The target is a RimI-like ribosomal protein S18 acetylase from Actinomycetes. Its site spans helices, strands and loops, and mixes hydrophobic side chains with many acidic ones.

Target sequence: MYRIRPATPSDVTFLGNVSLAATRAQGRLPADFDEDAWLAGFTEWSLESIDDPSTDLNVIEVDGRRAGRLRITRTANSVELNGIQLHPGVQNRGIGTAIIGELQSEAAGHGVPLQLHVERDNPNARRLYDRLGFTKIGEDGAEDVLQWSPKG

Starting binder: MSEEDEKEFEKFKKVLVKAFAKMGIRASDSEYFFRNAFKLYKNKNFDELAKKLKAYIEAHKYSYIFKNL

Predicted structure:
Amino acid sequence: MYRIRPATPSDVTFLGNVSLAATRAQGRLPADFDEDAWLAGFTEWSLESIDDPSTDLNVIEVDGRRAGRLRITRTANSVELNGIQLHPGVQNRGIGTAIIGELQSEAAGHGVPLQLHVERDNPNARRLYDRLGFTKIGEDGAEDVLQWSPKG
Amino acid sequence: MSEEDEKEFEKFKKVLVKAFAKMGIRASDSEYFFRNAFKLYKNKNFDELAKKLKAYIEAHKYSYIFKNL
């Protein structure tokens, strides 16, 4: 059972740590990664995100425990999934899929697309988005821009 | 903001976006950050501006940590 709630400043250290844990489990941290410098910058960015009226920075809770990060930016024209990370211990339970489905339903309810960026070296995430009906609409550096549109 | 301030903001943002791009840092979805940085710039609070830019760069030079699944 999962729940999504707004992050508060007291959650920011957890959000940084769960993001690192998920990335480390994927084997995607570089050998020269400076964790302390990254966490300091992440903290400032996250505190600013909490104050941004167009951005929802959230905690994902699973079984009453903090277990993930969810960042969403909303405009009049789109919903953007900026990032979603789950602690490795709660992955592969369909939770990520369920959350993305909730965002798809929200976007459809407002008549706008749901967009995201996915790095080309993350094939597991790309396969999931393909199965969920996302299509590529562009590129941005090392990332593909994917879009899901509600069917008319 | 006045029309002149918006033009100045766009120039300020463009300079930073180009600098970040040279660092491999994507700056999309950062409008709020750029607006807050611009306020520091206009108020000549350059020490705080430098700290803000450093924090952004550190967080985003490994952009895939912010990304999906």

All structures and outcomes here are computed, and none has been tested in the laboratory. Each trial alters the reference, the best design so far, and is compared with it.

What follows from changing binder tyrosine 32 to glutamate and histidine 60 to methionine? Tyr32 lies against target Glu48, Asp51, Asp52 and Pro53, and His60 against target Trp45. The variant is expected to be a weaker binder. Met60 still meets Trp45, but Glu32 keeps only Asp52. An acid may suit this acidic patch poorly, though either substitution could be responsible.

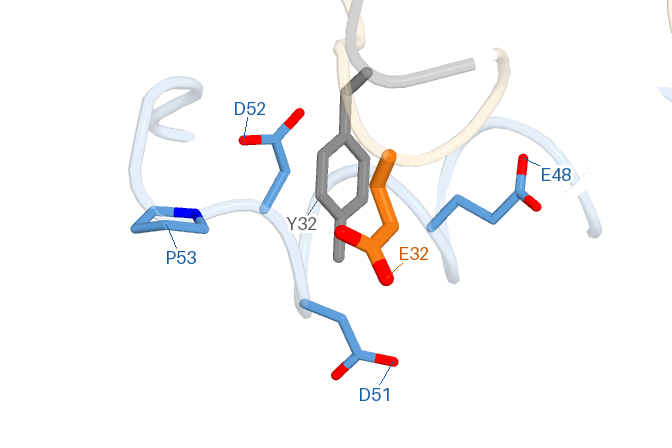
Tyrosine 32 to glutamate near target Glu48, Asp51, Asp52 and Pro53, with old side chains gray, new ones orange and target residues blue. Here and below, any dashes link polar atoms that lie close in one sampled model; the description keeps to bonds found in a majority of the models.

What if the only substitution is histidine 60 to phenylalanine, beside target Trp45? A weaker binder is expected. The new ring also rests on Trp45, so the local contacts do not explain the decline.

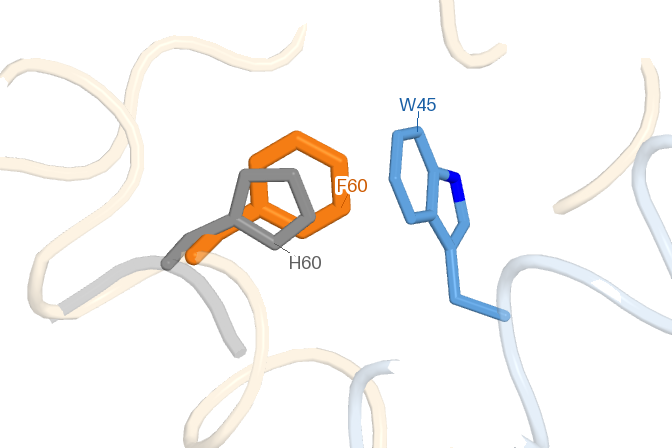
Histidine 60 to phenylalanine beside target Trp45.

How does the binder fare with phenylalanine 33 to tyrosine, asparagine 36 to tyrosine and lysine 67 to histidine? Phe33 leans on target Glu48, Asn36 hydrogen-bonds to it, and Lys67 forms a salt bridge with target Glu143. It is expected to be a far weaker binder. Both tyrosines only graze Glu48, and His67 trades the salt bridge for contacts around target Tyr129. Loosening both acidic anchors may be the cost.

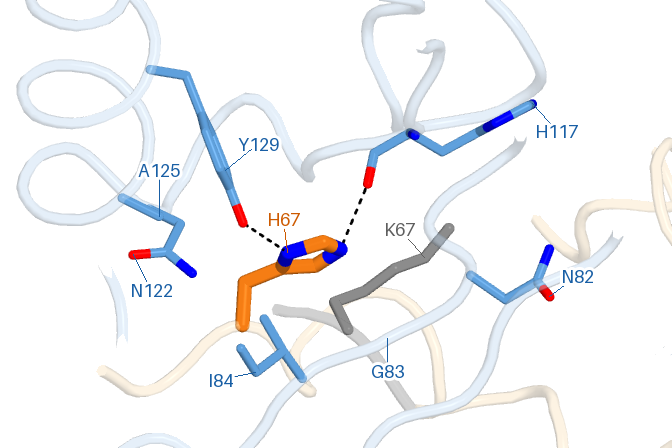
Lysine 67 to histidine near target His117, Asn122 and Tyr129, with the old binder overlaid on the new pose.

What comes of arginine 26 to leucine, isoleucine 65 to tyrosine and asparagine 68 to histidine? Arg26 pairs with target Asp140 and Glu143, Ile65 nestles among target Leu20, Leu29, Phe33 and Trp38, and Asn68 touches target Ile84 and Tyr129. This is expected to be a weaker binder. Leu26 cannot form salt bridges, His68 leaves Ile84, and Tyr65 shifts toward target Arg28 and Pro30, perhaps too bulky for the pocket. No single cause is isolated.

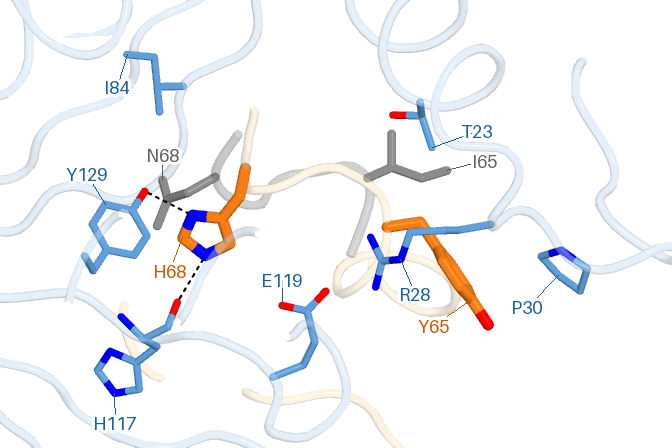
Asparagine 68 to histidine and isoleucine 65 to tyrosine near target Arg28, Pro30 and Tyr129.

What about glutamate 58 to asparagine with alanine 59 to glycine? In the binder's third helix, Glu58 touches target Ala37, while Ala59 sits against target Gly41 and hydrogen-bonds through its backbone to Trp38. A much weaker binder is expected, with no reliable placement on the target. Glycine may loosen the helix and remove a snug methyl group, but Asn58 could contribute.

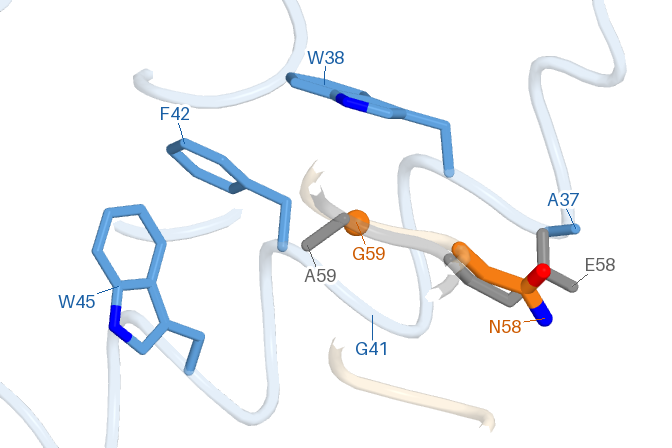
Alanine 59 to glycine and glutamate 58 to asparagine near target Ala37, Trp38 and Gly41.

What does alanine 59 to arginine do alone, at that contact with target Gly41? The design is expected to be a far weaker binder, and its docking is uncertain. There is probably no room for a long side chain where the helices approach so closely.

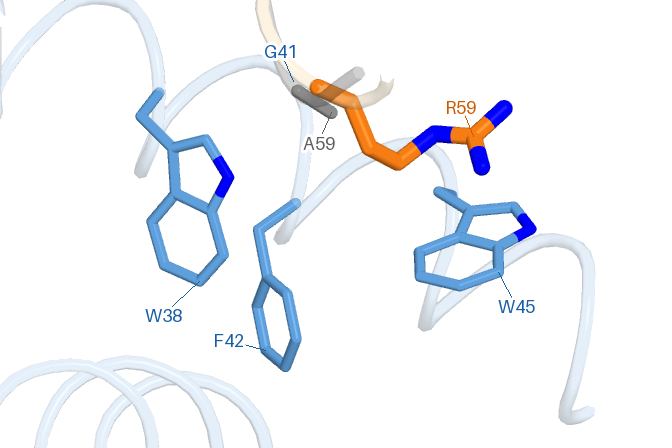
Alanine 59 to arginine near target Trp38, Gly41 and Trp45.

One helical turn away, binder Ala55 touches target Glu44; what does alanine 55 to glutamate bring? It is expected to give a much weaker binder, with no dependable bound arrangement. Repulsion between the two glutamates is a likely reason.

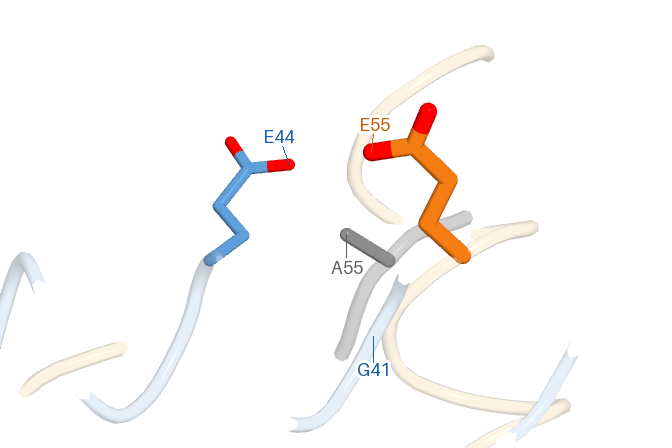
Alanine 55 to glutamate near target Gly41 and Glu44.

How does isoleucine 65 to leucine compare, in the pocket lined by target Leu20, Leu29, Phe33 and Trp38? The result is expected to be about as strong a binder, and the reference stands. Leu65 keeps Phe33, moves toward target Pro30 and makes backbone hydrogen bonds to Thr23 and Arg28, which may offset the lost packing.

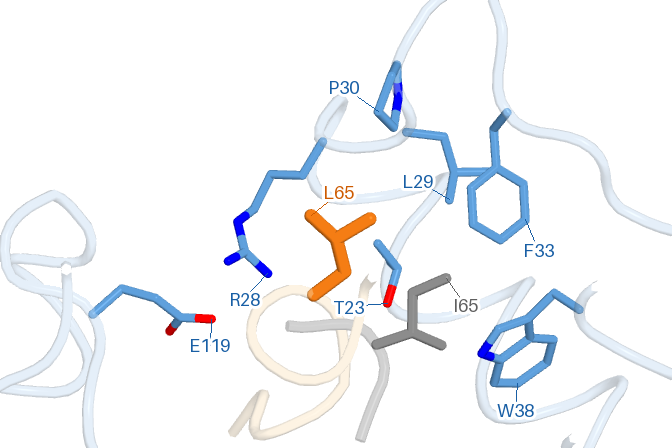
Isoleucine 65 to leucine near target Thr23, Arg28, Pro30 and Phe33.

What happens with lysine 52 to glutamate, alanine 59 to leucine and tyrosine 62 to leucine? Lys52 forms a salt bridge with target Glu48, Ala59 meets target Gly41, and Tyr62 covers target Pro30 and Phe33. A far weaker binder is expected, and no trustworthy complex emerges. Charge reversal, crowding at position 59 and loss of the ring are all plausible causes.

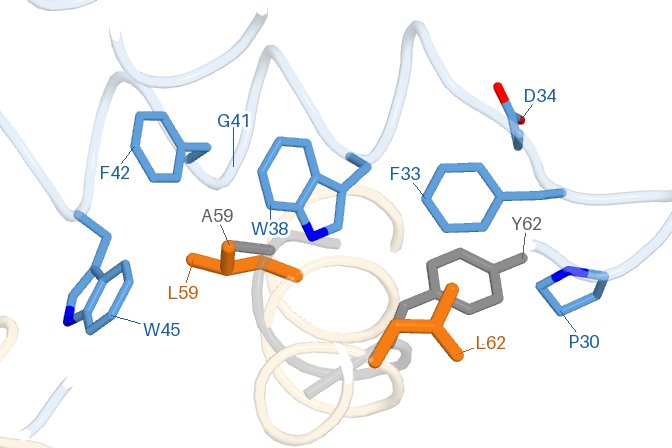
Tyrosine 62 to leucine and alanine 59 to leucine near target Pro30, Phe33 and Gly41.

What does alanine 55 to leucine do at the contact with target Glu44? This design is expected to be a far stronger binder and becomes the reference. Leu55 reaches target Ala40 and Gly41 as well as Glu44. It probably covers that shallow helix surface without the charge penalty of glutamate.

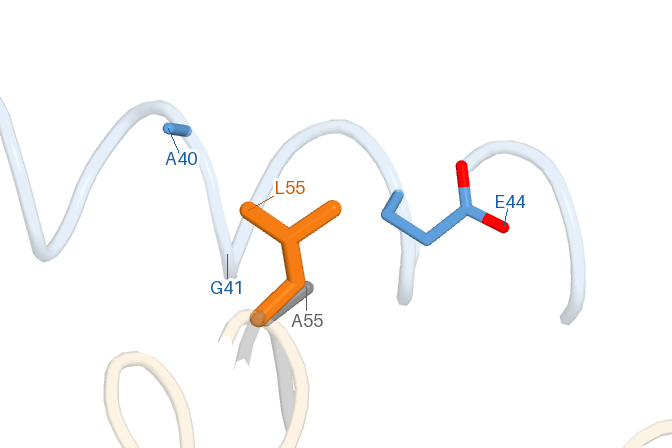
Alanine 55 to leucine against target Ala40, Gly41 and Glu44.

With Leu55 carried forward, what of tyrosine 32 to isoleucine and phenylalanine 33 to threonine? Both rings touch target Glu48, and Tyr32 extends to target Asp51, Asp52 and Pro53. The pair is expected to make a weaker binder. Thr33 gains a hydrogen bond to Glu48, but Ile32 loses Pro53 and the bond to Asp51's backbone. Broad rings may cover this surface better.

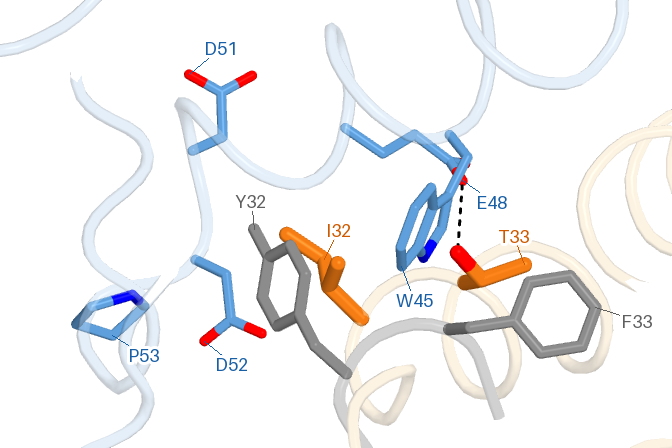
Tyrosine 32 to isoleucine and phenylalanine 33 to threonine near target Glu48, Asp51 and Pro53.

How does isoleucine 65 to leucine fare in the Leu55 reference, where Ile65 still fills the pocket by target Leu20 and Trp38? An equally strong binder, more or less, is expected, so Ile65 stays. Leucine again shifts toward target Arg28 and Pro30, apparently an even exchange.

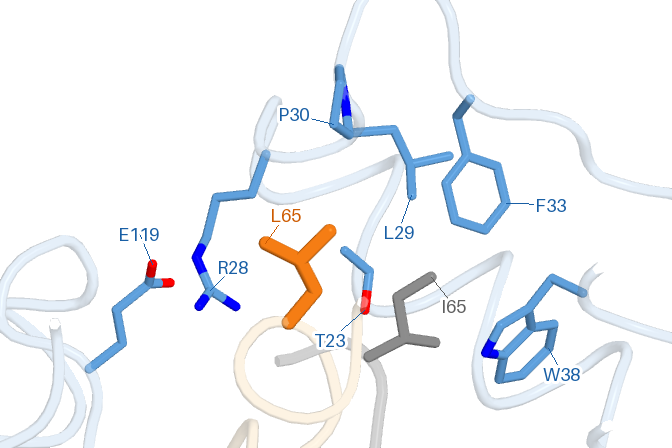
Isoleucine 65 to leucine near target Arg28, Pro30 and Trp38.

What results from aspartate 29 to glycine, phenylalanine 66 to leucine and lysine 67 to arginine? Asp29 now pairs with target Arg71, Phe66 contacts target Trp38, Phe42 and Trp45, and Lys67 pairs with target Glu143. The design is expected to be a stronger binder, and all three substitutions enter the reference. Gly29 bonds to Arg71 through its backbone, and Leu66 keeps Phe42 and Trp45. Arg67 retains the salt bridge and adds hydrogen bonds to the backbone of target Asn82 and Ile84. That network may help, though the credit cannot be divided.

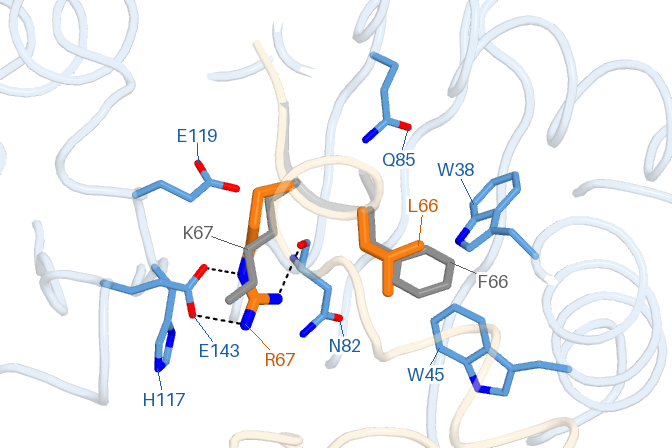
Phenylalanine 66 to leucine and lysine 67 to arginine near target Trp45, Asn82 and Glu143.

How about arginine 26 to serine together with isoleucine 65 to leucine? Arg26 now engages target Glu80 and His117, while Ile65 occupies its hydrophobic pocket. A stronger binder is expected, and both substitutions are carried forward. Ser26 hydrogen-bonds to target Asp140, and this time Leu65 stays among target Leu20, Leu29, Phe33 and Trp38. Leucine's earlier neutrality points toward serine, but the background has changed and serine is not tested alone.

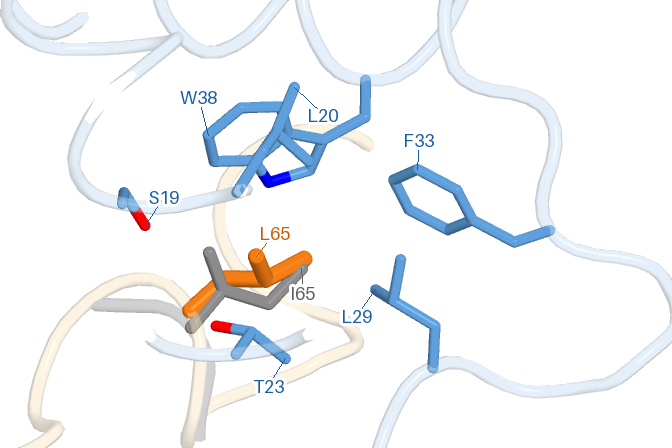
Isoleucine 65 to leucine among target Leu20, Leu29, Phe33 and Trp38.

What is the effect of arginine 67 to histidine, where Arg67 links target Asn82, Ile84 and Glu143? The variant is expected to be a weaker binder. His67 again settles by target Tyr129, giving up those links. A short, mostly neutral ring probably cannot replace a long positive side chain here.

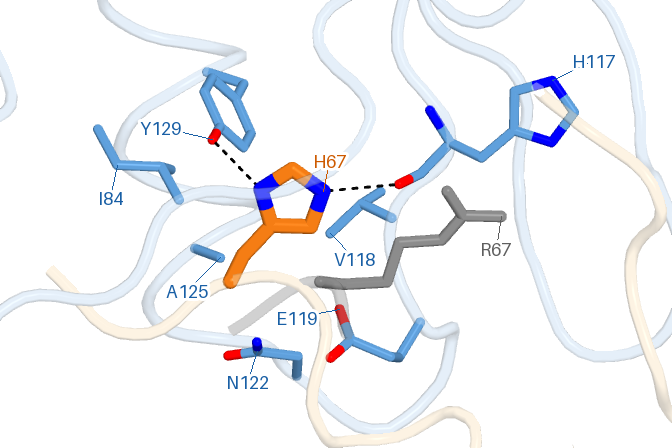
Arginine 67 to histidine near target Ile84, His117 and Tyr129.

What do lysine 52 to glutamate and leucine 55 to glutamate do together? Lys52 now bridges target Glu44 and Glu48, and Leu55 covers target Ala40, Gly41 and Glu44. This is expected to be a far weaker binder, and it cannot be placed with confidence. Both new acids would face acidic residues, suggesting repulsion.

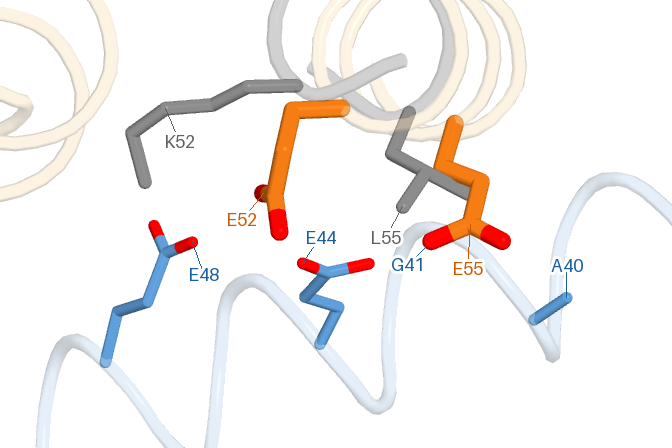
Leucine 55 to glutamate and lysine 52 to glutamate near target Glu44 and Glu48.

The best design overall carries Ser26, Gly29, Leu55, Leu65, Leu66 and Arg67. It is expected to be a far stronger binder than the start, with a confidently modelled interface.

Final binder: MSEEDEKEFEKFKKVLVKAFAKMGISASGSEYFFRNAFKLYKNKNFDELAKKLKLYIEAHKYSYLLRNL

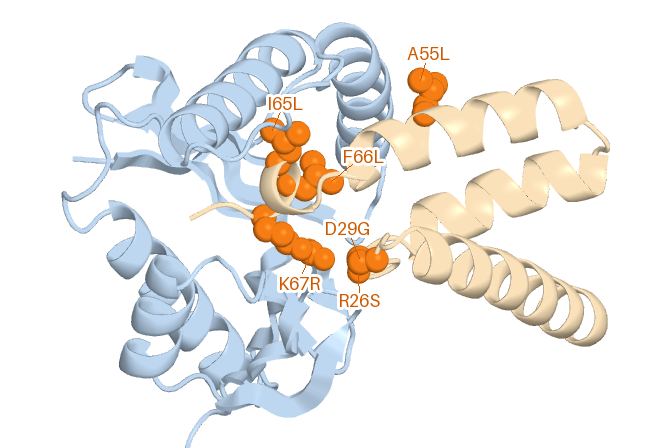
The final complex, with the target pale blue, the binder pale orange and side chains that differ from the start as orange spheres.

For this target, the predictions favor a third helix with leucine at binder position 55, the clearest single gain, and a small alanine at 59 against target Gly41. They favor keeping Lys52 by target Glu44 and Glu48, and His60 on target Trp45. In the fourth helix, position 65 takes isoleucine or leucine, leucine serves at 66, and 67 prefers a long positive side chain directed at target Glu143. Less certainly, since they change only in groups, the binder's rings at 32, 33 and 62 are worth keeping, and small residues suit loop positions 26 and 29. The predictions argue against acids at 32, 52 and 55, bulk or glycine at 59, tyrosine at 65 and histidine at 67.